Designing a minibinder against a Flavobacteriales heme oxygenase

The target is a heme oxygenase from Flavobacteriales, a member of the enzyme family that breaks down heme.

Target sequence (possibly one domain of the protein): MMLSDYLKEKTAAYHSEIEEKLESNKLFNSTFTDKNYYKMLQVNHIFLKSYEDSIKQFLNEKDLENLALTKLDKLVLIERDLQELGLEEIKTQKQFELHNRAEAIGALYVIEGSMLGGNVIAKTLKKYPFLENKSFNYFGHYGENLGHIWKTFIAYINQEFTTEEEKQLVFEGTRKAYEDLIAFA

The site is mostly helical and mixes nonpolar patches with polar and charged side chains. The binder has 70 residues, forming two helices joined by an acidic loop.

Starting binder: QPMSSAALRAIAEIIARLARALWYWFFDWLSSDDDDDDEEVRRMQKLFDKIIEDLIELAEEALEEAERQQ

Computed backbone of the complex, before any changes:
Amino acid sequence: MMLSDYLKEKTAAYHSEIEEKLESNKLFNSTFTDKNYYKMLQVNHIFLKSYEDSIKQFLNEKDLENLALTKLDKLVLIERDLQELGLEEIKTQKQFELHNRAEAIGALYVIEGSMLGGNVIAKTLKKYPFLENKSFNYFGHYGENLGHIWKTFIAYINQEFTTEEEKQLVFEGTRKAYEDLIAFA
Amino acid sequence: QPMSSAALRAIAEIIARLARALWYWFFDWLSSDDDDDDEEVRRMQKLFDKIIEDLIELAEEALEEAERQQ
Repeated sequence: MMLSDYLKEKTAAYHSEIEEKLESNKLFNSTFTDKNYYKMLQVNHIFLKSYEDSIKQFLNEKDLENLALTKLDKLVLIERDLQELGLEEIKTQKQFELHNRAEAIGALYVIEGSMLGGNVIAKTLKKYPFLENKSFNYFGHYGENLGHIWKTFIAYINQEFTTEEEKQLVFEGTRKAYEDLIAFA
Repeated sequence: QPMSSAALRAIAEIIARLARALWYWFFDWLSSDDDDDDEEVRRMQKLFDKIIEDLIELAEEALEEAERQQ
């Protein structure tokens, strides 16, 4: 079983729980509100604040070169969106750190997976009068490159983590990142 | 004879469920370990983005009409 199949299977319940807490299904019939969007931004902001720098510290140069398109600098983008909307930061007490490269890749899987709805989010919400002139620097920034970036990421991690022990270590990072994301929601 | 508010809401729900299902299908397709070239992936991305956007817009239009019928 490839790492990506393993992660998808092991995280299905976590993914359902975060979708329920953020009410993401409302995007598909345009009943997703400004309050829903603000919460989604604030939750993702705290999550990036908690994980992005730690991920960069554990990735090696091969990882950074092969995953350069993931930018690992999304915190700046989401902070621009919060500032444009006049939203306050949610405070958090960060108590947990990543311990190795495998866990860092596992957390990055959660970040990159959360971007897959970004085009839908950006295009759907631009129709709302209160959001029509906003930039959507975070969720829409991959644009037409979204599929290519995701496919490149999946191919790379499947190549790099092939043993059961390696896949389990990556899942530990993914599990912790999902648990924190759900706790912040 | 105009369509009832209840029927329009049901149509909107069906369309929204289709849009969500197509989004997940595309996501599964992207997560496959196929050797699709970058141009094919970008073309499919553009196609699915447009299809999903149009379906969401139709669901919204049906809900707006349902409110006018109340």

All structures and outcomes here come from computation, with no experimental measurement. Each mutant is built on the best design so far, called the incumbent, and compared with it. Swaps always refer to binder residues.

The mutant carrying E13G and E53R ranks about level with the starting design. Position 13, in the first helix, has no stable target contact as either residue. In the second helix, R53 lies against target K123 as the glutamate does, despite the reversed charge. Neither swap is kept.

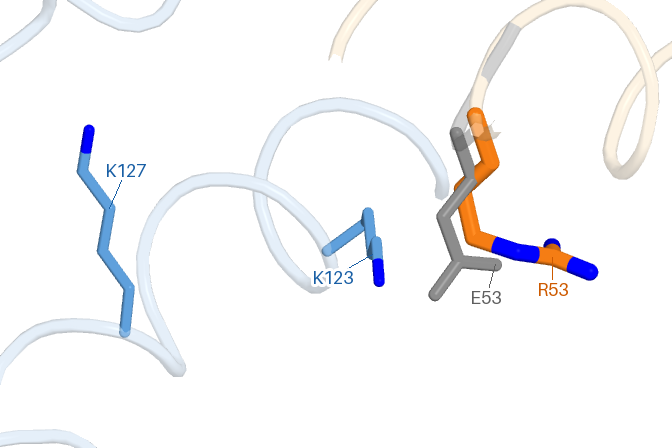
E53R beside target K123 and K127, with the old side chain in gray, the new one in orange and target residues in blue. These views use one predicted model apiece and draw its polar contacts as dashes; a bond that most other predictions lack is treated as absent in the text.

With A16R and V41L, predicted affinity decreases. In the first helix, R16 still meets target F28 and N29, while in the second, L41 trades valine's contact with target G147 for H148. Binder A59 also loses target N29. Either larger side chain might disturb a close fit, but their effects cannot be separated, and both are dropped.

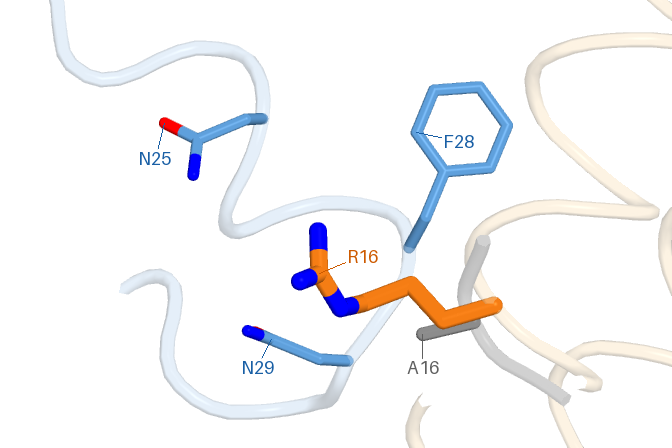
A16R with target N25, F28 and N29.

S32A leaves computed binding essentially unchanged. This loop position loses its backbone hydrogen bond to target K151, but binder D33 forms one instead and D36 also contacts the lysine. The loop seems able to meet K151 in several ways. The incumbent stays.

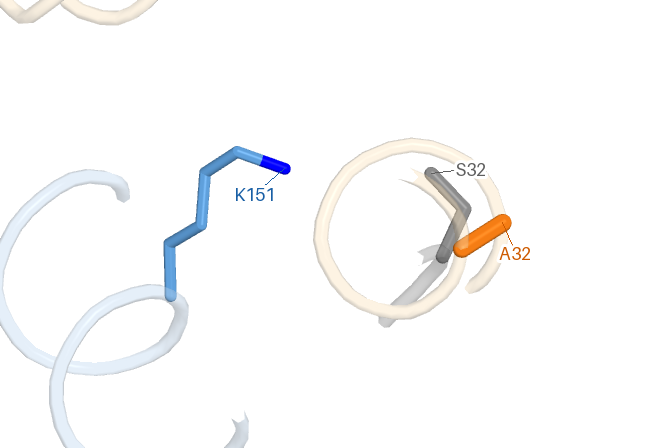
S32A near target K151.

D38E also makes no appreciable difference to the score. Early in the second helix, the longer acid still rests against target H148 but loses the aspartate's hydrogen bond to it, suggesting that this bond contributes little. D38 is retained.

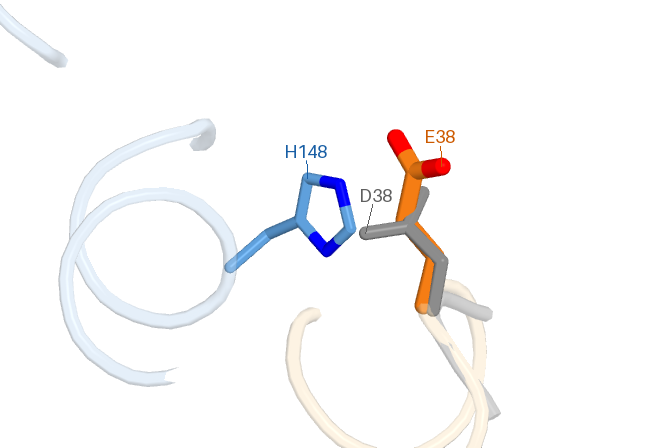
D38E next to target H148.

D49E brings a predicted gain. Midway along the second helix, glutamate preserves the hydrogen bond to target N119 and adds packing against N119 and V120. Its extra methylene plausibly covers more surface without giving up the polar partner. Binder W23 also shifts from target L116 to V120, and binder L30 gains target W150 and K151. This mutant becomes the incumbent.

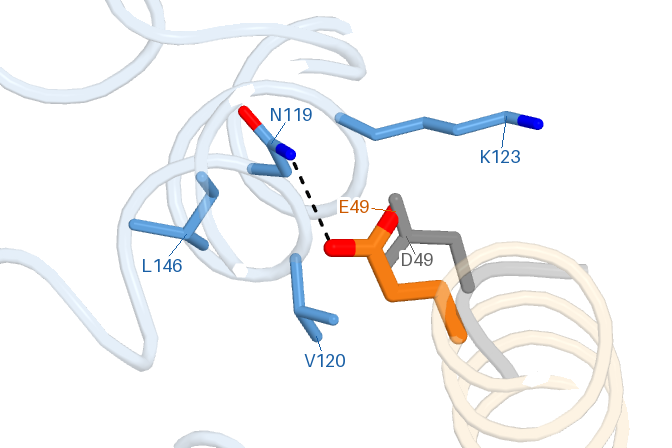
D49E among target N119, V120, K123 and L146.

V41I ties with the new incumbent. Both β-branched side chains sit against target G147 and K151, so the added methyl group finds no new partner. Valine stays.

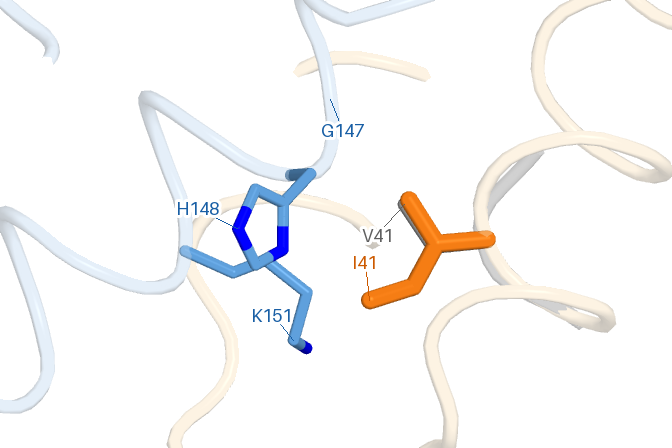
V41I with target G147, H148 and K151.

Combining A19V and E57R produces no clear change in predicted affinity. In the first helix, valine touches target F28 just as alanine does. In the second, E57 only grazes target K127, and arginine makes no lasting contact. Both positions appear peripheral, and neither swap is carried forward.

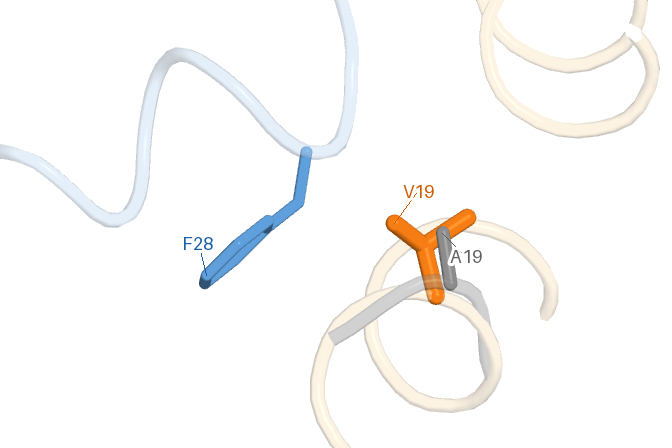
A19V beside target F28.

Q45A ranks about the same as the incumbent. In the second helix, the glutamine hydrogen bonds to the backbone of target G143 and G147 and leans on E144, all of which alanine gives up. Other contacts rearrange, including a new backbone hydrogen bond from binder W29 to target K151. That may compensate, or the glutamine's bonds may barely repay the cost of displacing water. Q45 remains.

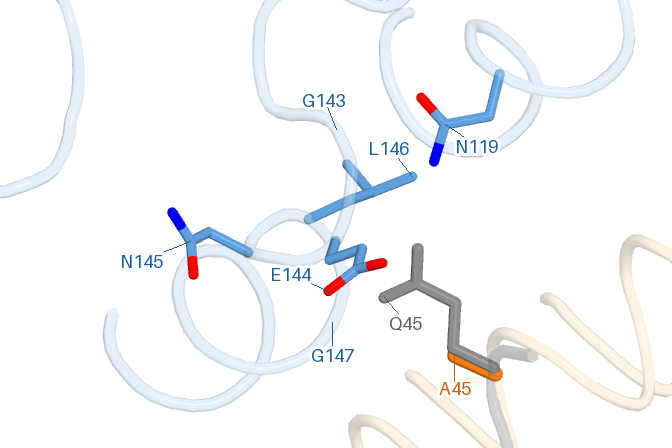
Q45A facing target N119 and the stretch from G143 to G147.

Computed binding holds steady with R20K. In the first helix, lysine keeps arginine's salt bridge to target E19 and its contact with F28, and adds a hydrogen bond to N25. Either long, positive side chain seems to suit this spot, and the swap is not adopted.

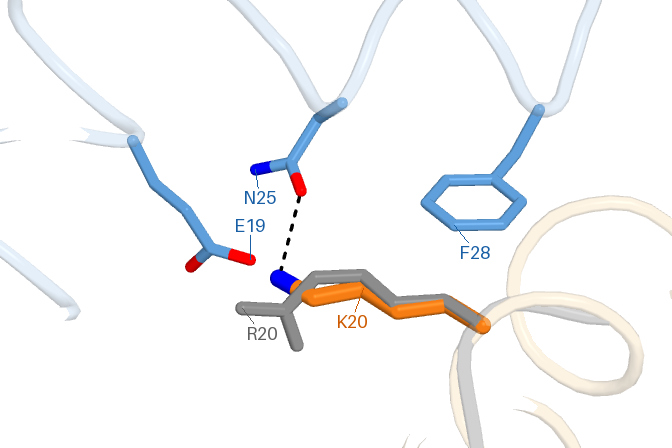
R20K with target E19, N25 and F28.

The pairing of A19R and D33I is inferior by the score. R19 still touches target F28, and in the loop, I33 settles against target K151, whereas the aspartate only skims target M2 and N158. Meanwhile binder A16 loses target F28 and N29, and binder R20 loses F28. Looser packing there could explain the result, though neither swap can be singled out. Both are discarded.

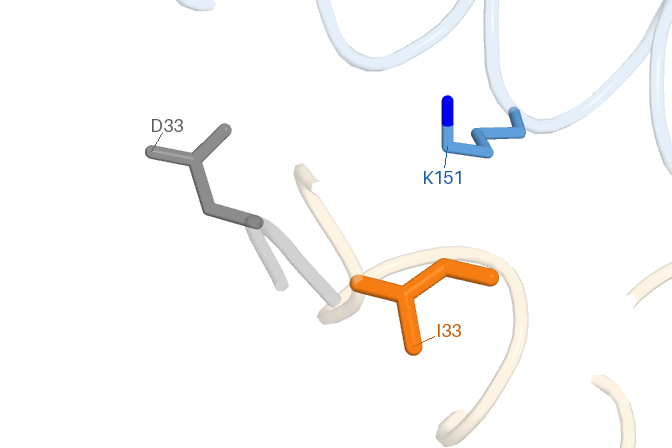
D33I near target K151, with the old binder laid onto the new pose.

E57D is neutral for predicted affinity. The shorter acid turns a glancing contact with target K127 into a salt bridge, but ion pairs at an exposed edge often add little, which may apply here. The incumbent is unchanged.

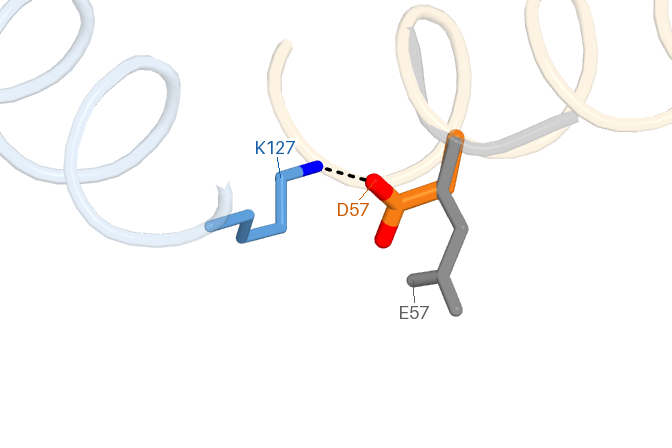
E57D beside target K127.

For E39D, the ranking hardly moves. Neither acid holds a contact with the target from this second-helix position, consistent with the lack of effect. E39 is kept.

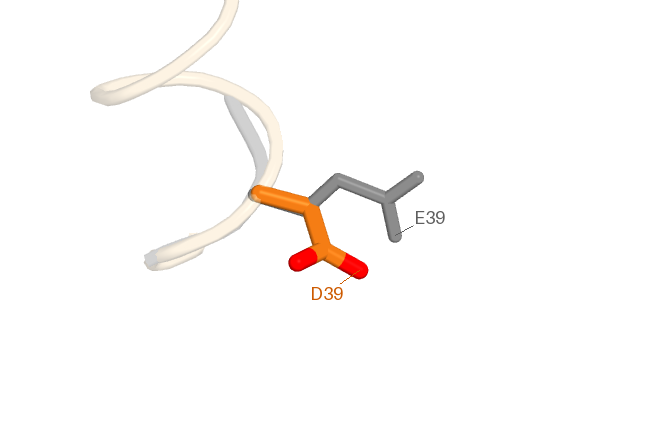
E39D, with no target residue close enough to be drawn.

D34S with L63N comes out even with the incumbent. In the loop, S34 hydrogen bonds to target K151, which the aspartate only brushes. Late in the second helix, N63 replaces leucine's packing on target N29 with a hydrogen bond to its backbone. Losses elsewhere, including the salt bridge from binder D36 to target K151, may offset these bonds. Neither swap is retained.

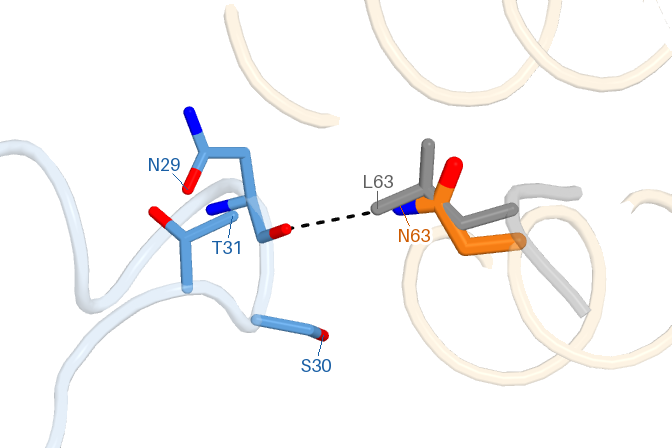
L63N with target N29, S30 and T31.

With S31F and S32A, computed binding goes up. At the end of the first helix, serine's hydrogen bond to target W150 gives way to a phenyl ring packed against target K8, Y109 and W150. Aromatic neighbors and the aliphatic stem of a lysine make a good setting for such a ring. A32 keeps the backbone hydrogen bond to target K151, and binder W29 gains one. Since S32A alone is neutral in the starting design, F31 is the likelier source of the gain, although it is not tested alone. Both swaps pass into the new incumbent.

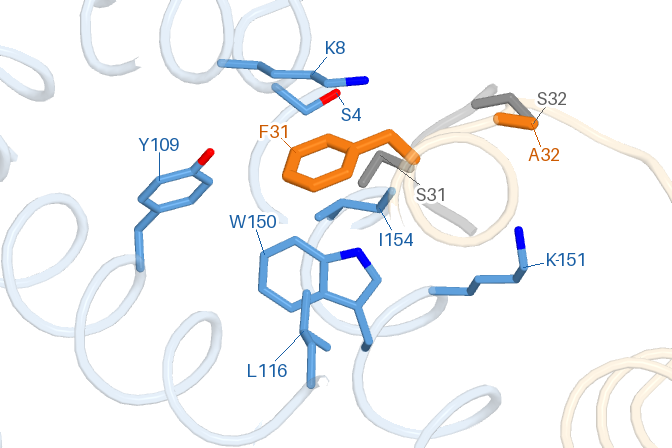
S31F and S32A with target S4, K8, Y109, L116, W150, K151 and I154.

F27R together with A59V shows neither a predicted gain nor a loss. In the first helix, F27 lies on target L116 and G117, while arginine instead hydrogen bonds to target H15. Binder F31 and W23 pick up L116, perhaps covering for the missing ring. In the second helix, V59 reaches target N29, where alanine only grazes F28. The pair is not kept.

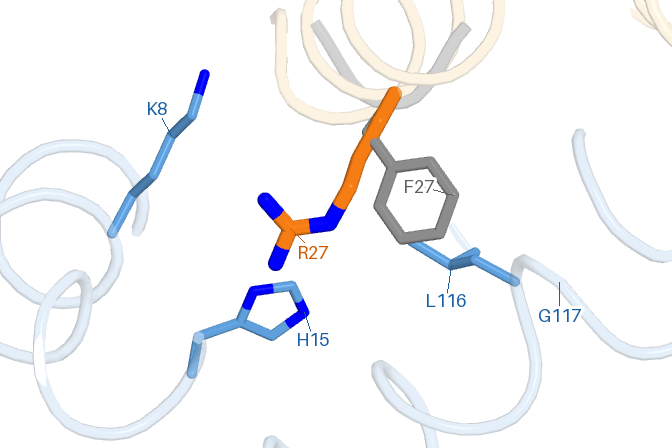
F27R among target K8, H15, L116 and G117.

A59V by itself also ranks level. Valine again reaches target N29, while binder A16 loses target F28 and binder W23 loses target I121. This result suggests that F27R is itself tolerated in the preceding pair, rather than rescued by a helpful valine. A59 stays.

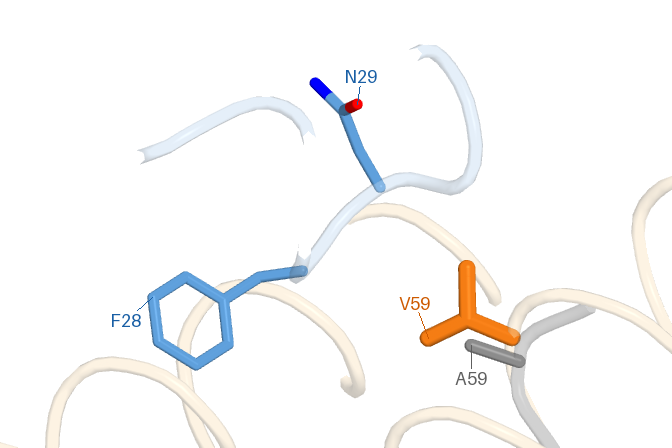
A59V next to target F28 and N29.

W23S gives a predicted loss. From the first helix, the tryptophan spans target F28, G117, V120 and I121, whereas serine retains only F28. Binder Y24 also loses its packing on target E19. A small polar side chain probably leaves this nonpolar patch poorly covered, so W23 is kept.

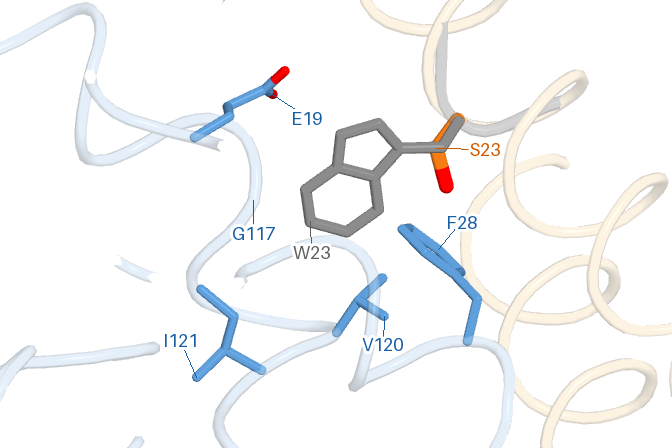
W23S with target E19, F28, G117, V120 and I121.

The combination of D38H and E53Q leaves predicted affinity about where it is. H38 stays against target H148 but hydrogen bonds to N145 instead. Q53 gives up packing on target V120 and the salt bridge to K123, still touches that lysine, and hydrogen bonds to T124. Binder K46 gains a salt bridge to target E144. These exchanges appear to balance, and the incumbent stands.

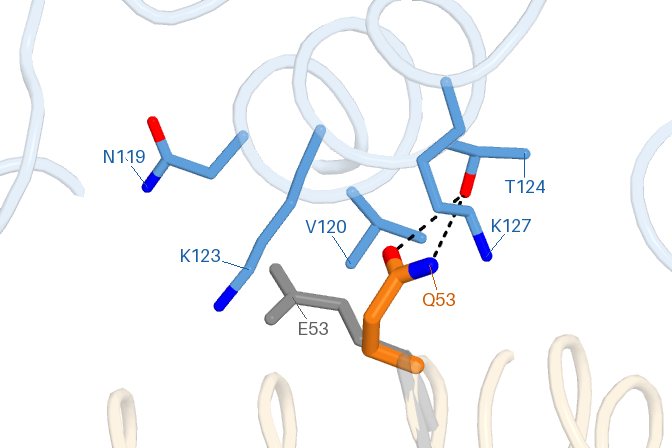
E53Q among target N119, V120, K123, T124 and K127.

The best design overall carries S31F, S32A and D49E. It ranks far higher than the start, and its interface is predicted with confidence.

Final binder: QPMSSAALRAIAEIIARLARALWYWFFDWLFADDDDDDEEVRRMQKLFEKIIEDLIELAEEALEEAERQQ

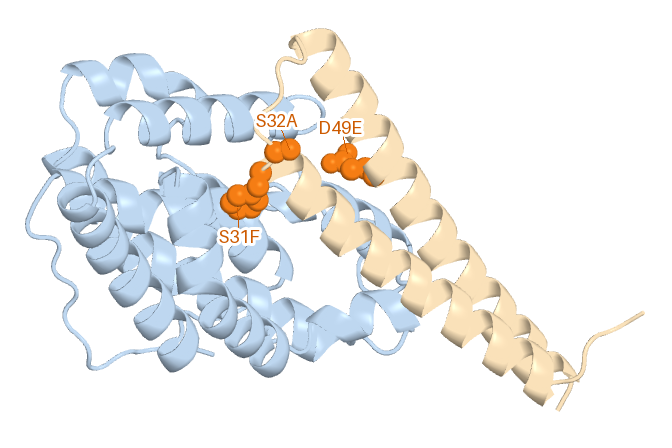
The final complex, with the target in pale blue, the binder in pale orange and side chains that differ from the start as orange spheres.

For this target, the predictions favor a large aromatic at binder position 23, covering target F28, G117, V120 and I121, and probably another at position 31, against target K8, Y109 and W150. At binder position 49 they favor glutamate over aspartate, apparently because it both hydrogen bonds to target N119 and reaches V120. Supporting contacts come from binder position 20, where arginine or lysine serves, position 41, where valine or isoleucine fits, and the backbone around positions 29 to 32, which meets target K151.

Binder positions 27, 38, 45, 53, 57 and 59 tolerate the swaps tried, and new polar bonds at the rim bring no clear predicted benefit. The main thing to avoid is a small polar residue at position 23. Arginine at binder position 16 or 19, near target F28, also calls for caution, though each ranks lower only alongside a second swap, V41L or D33I respectively, which could equally be responsible.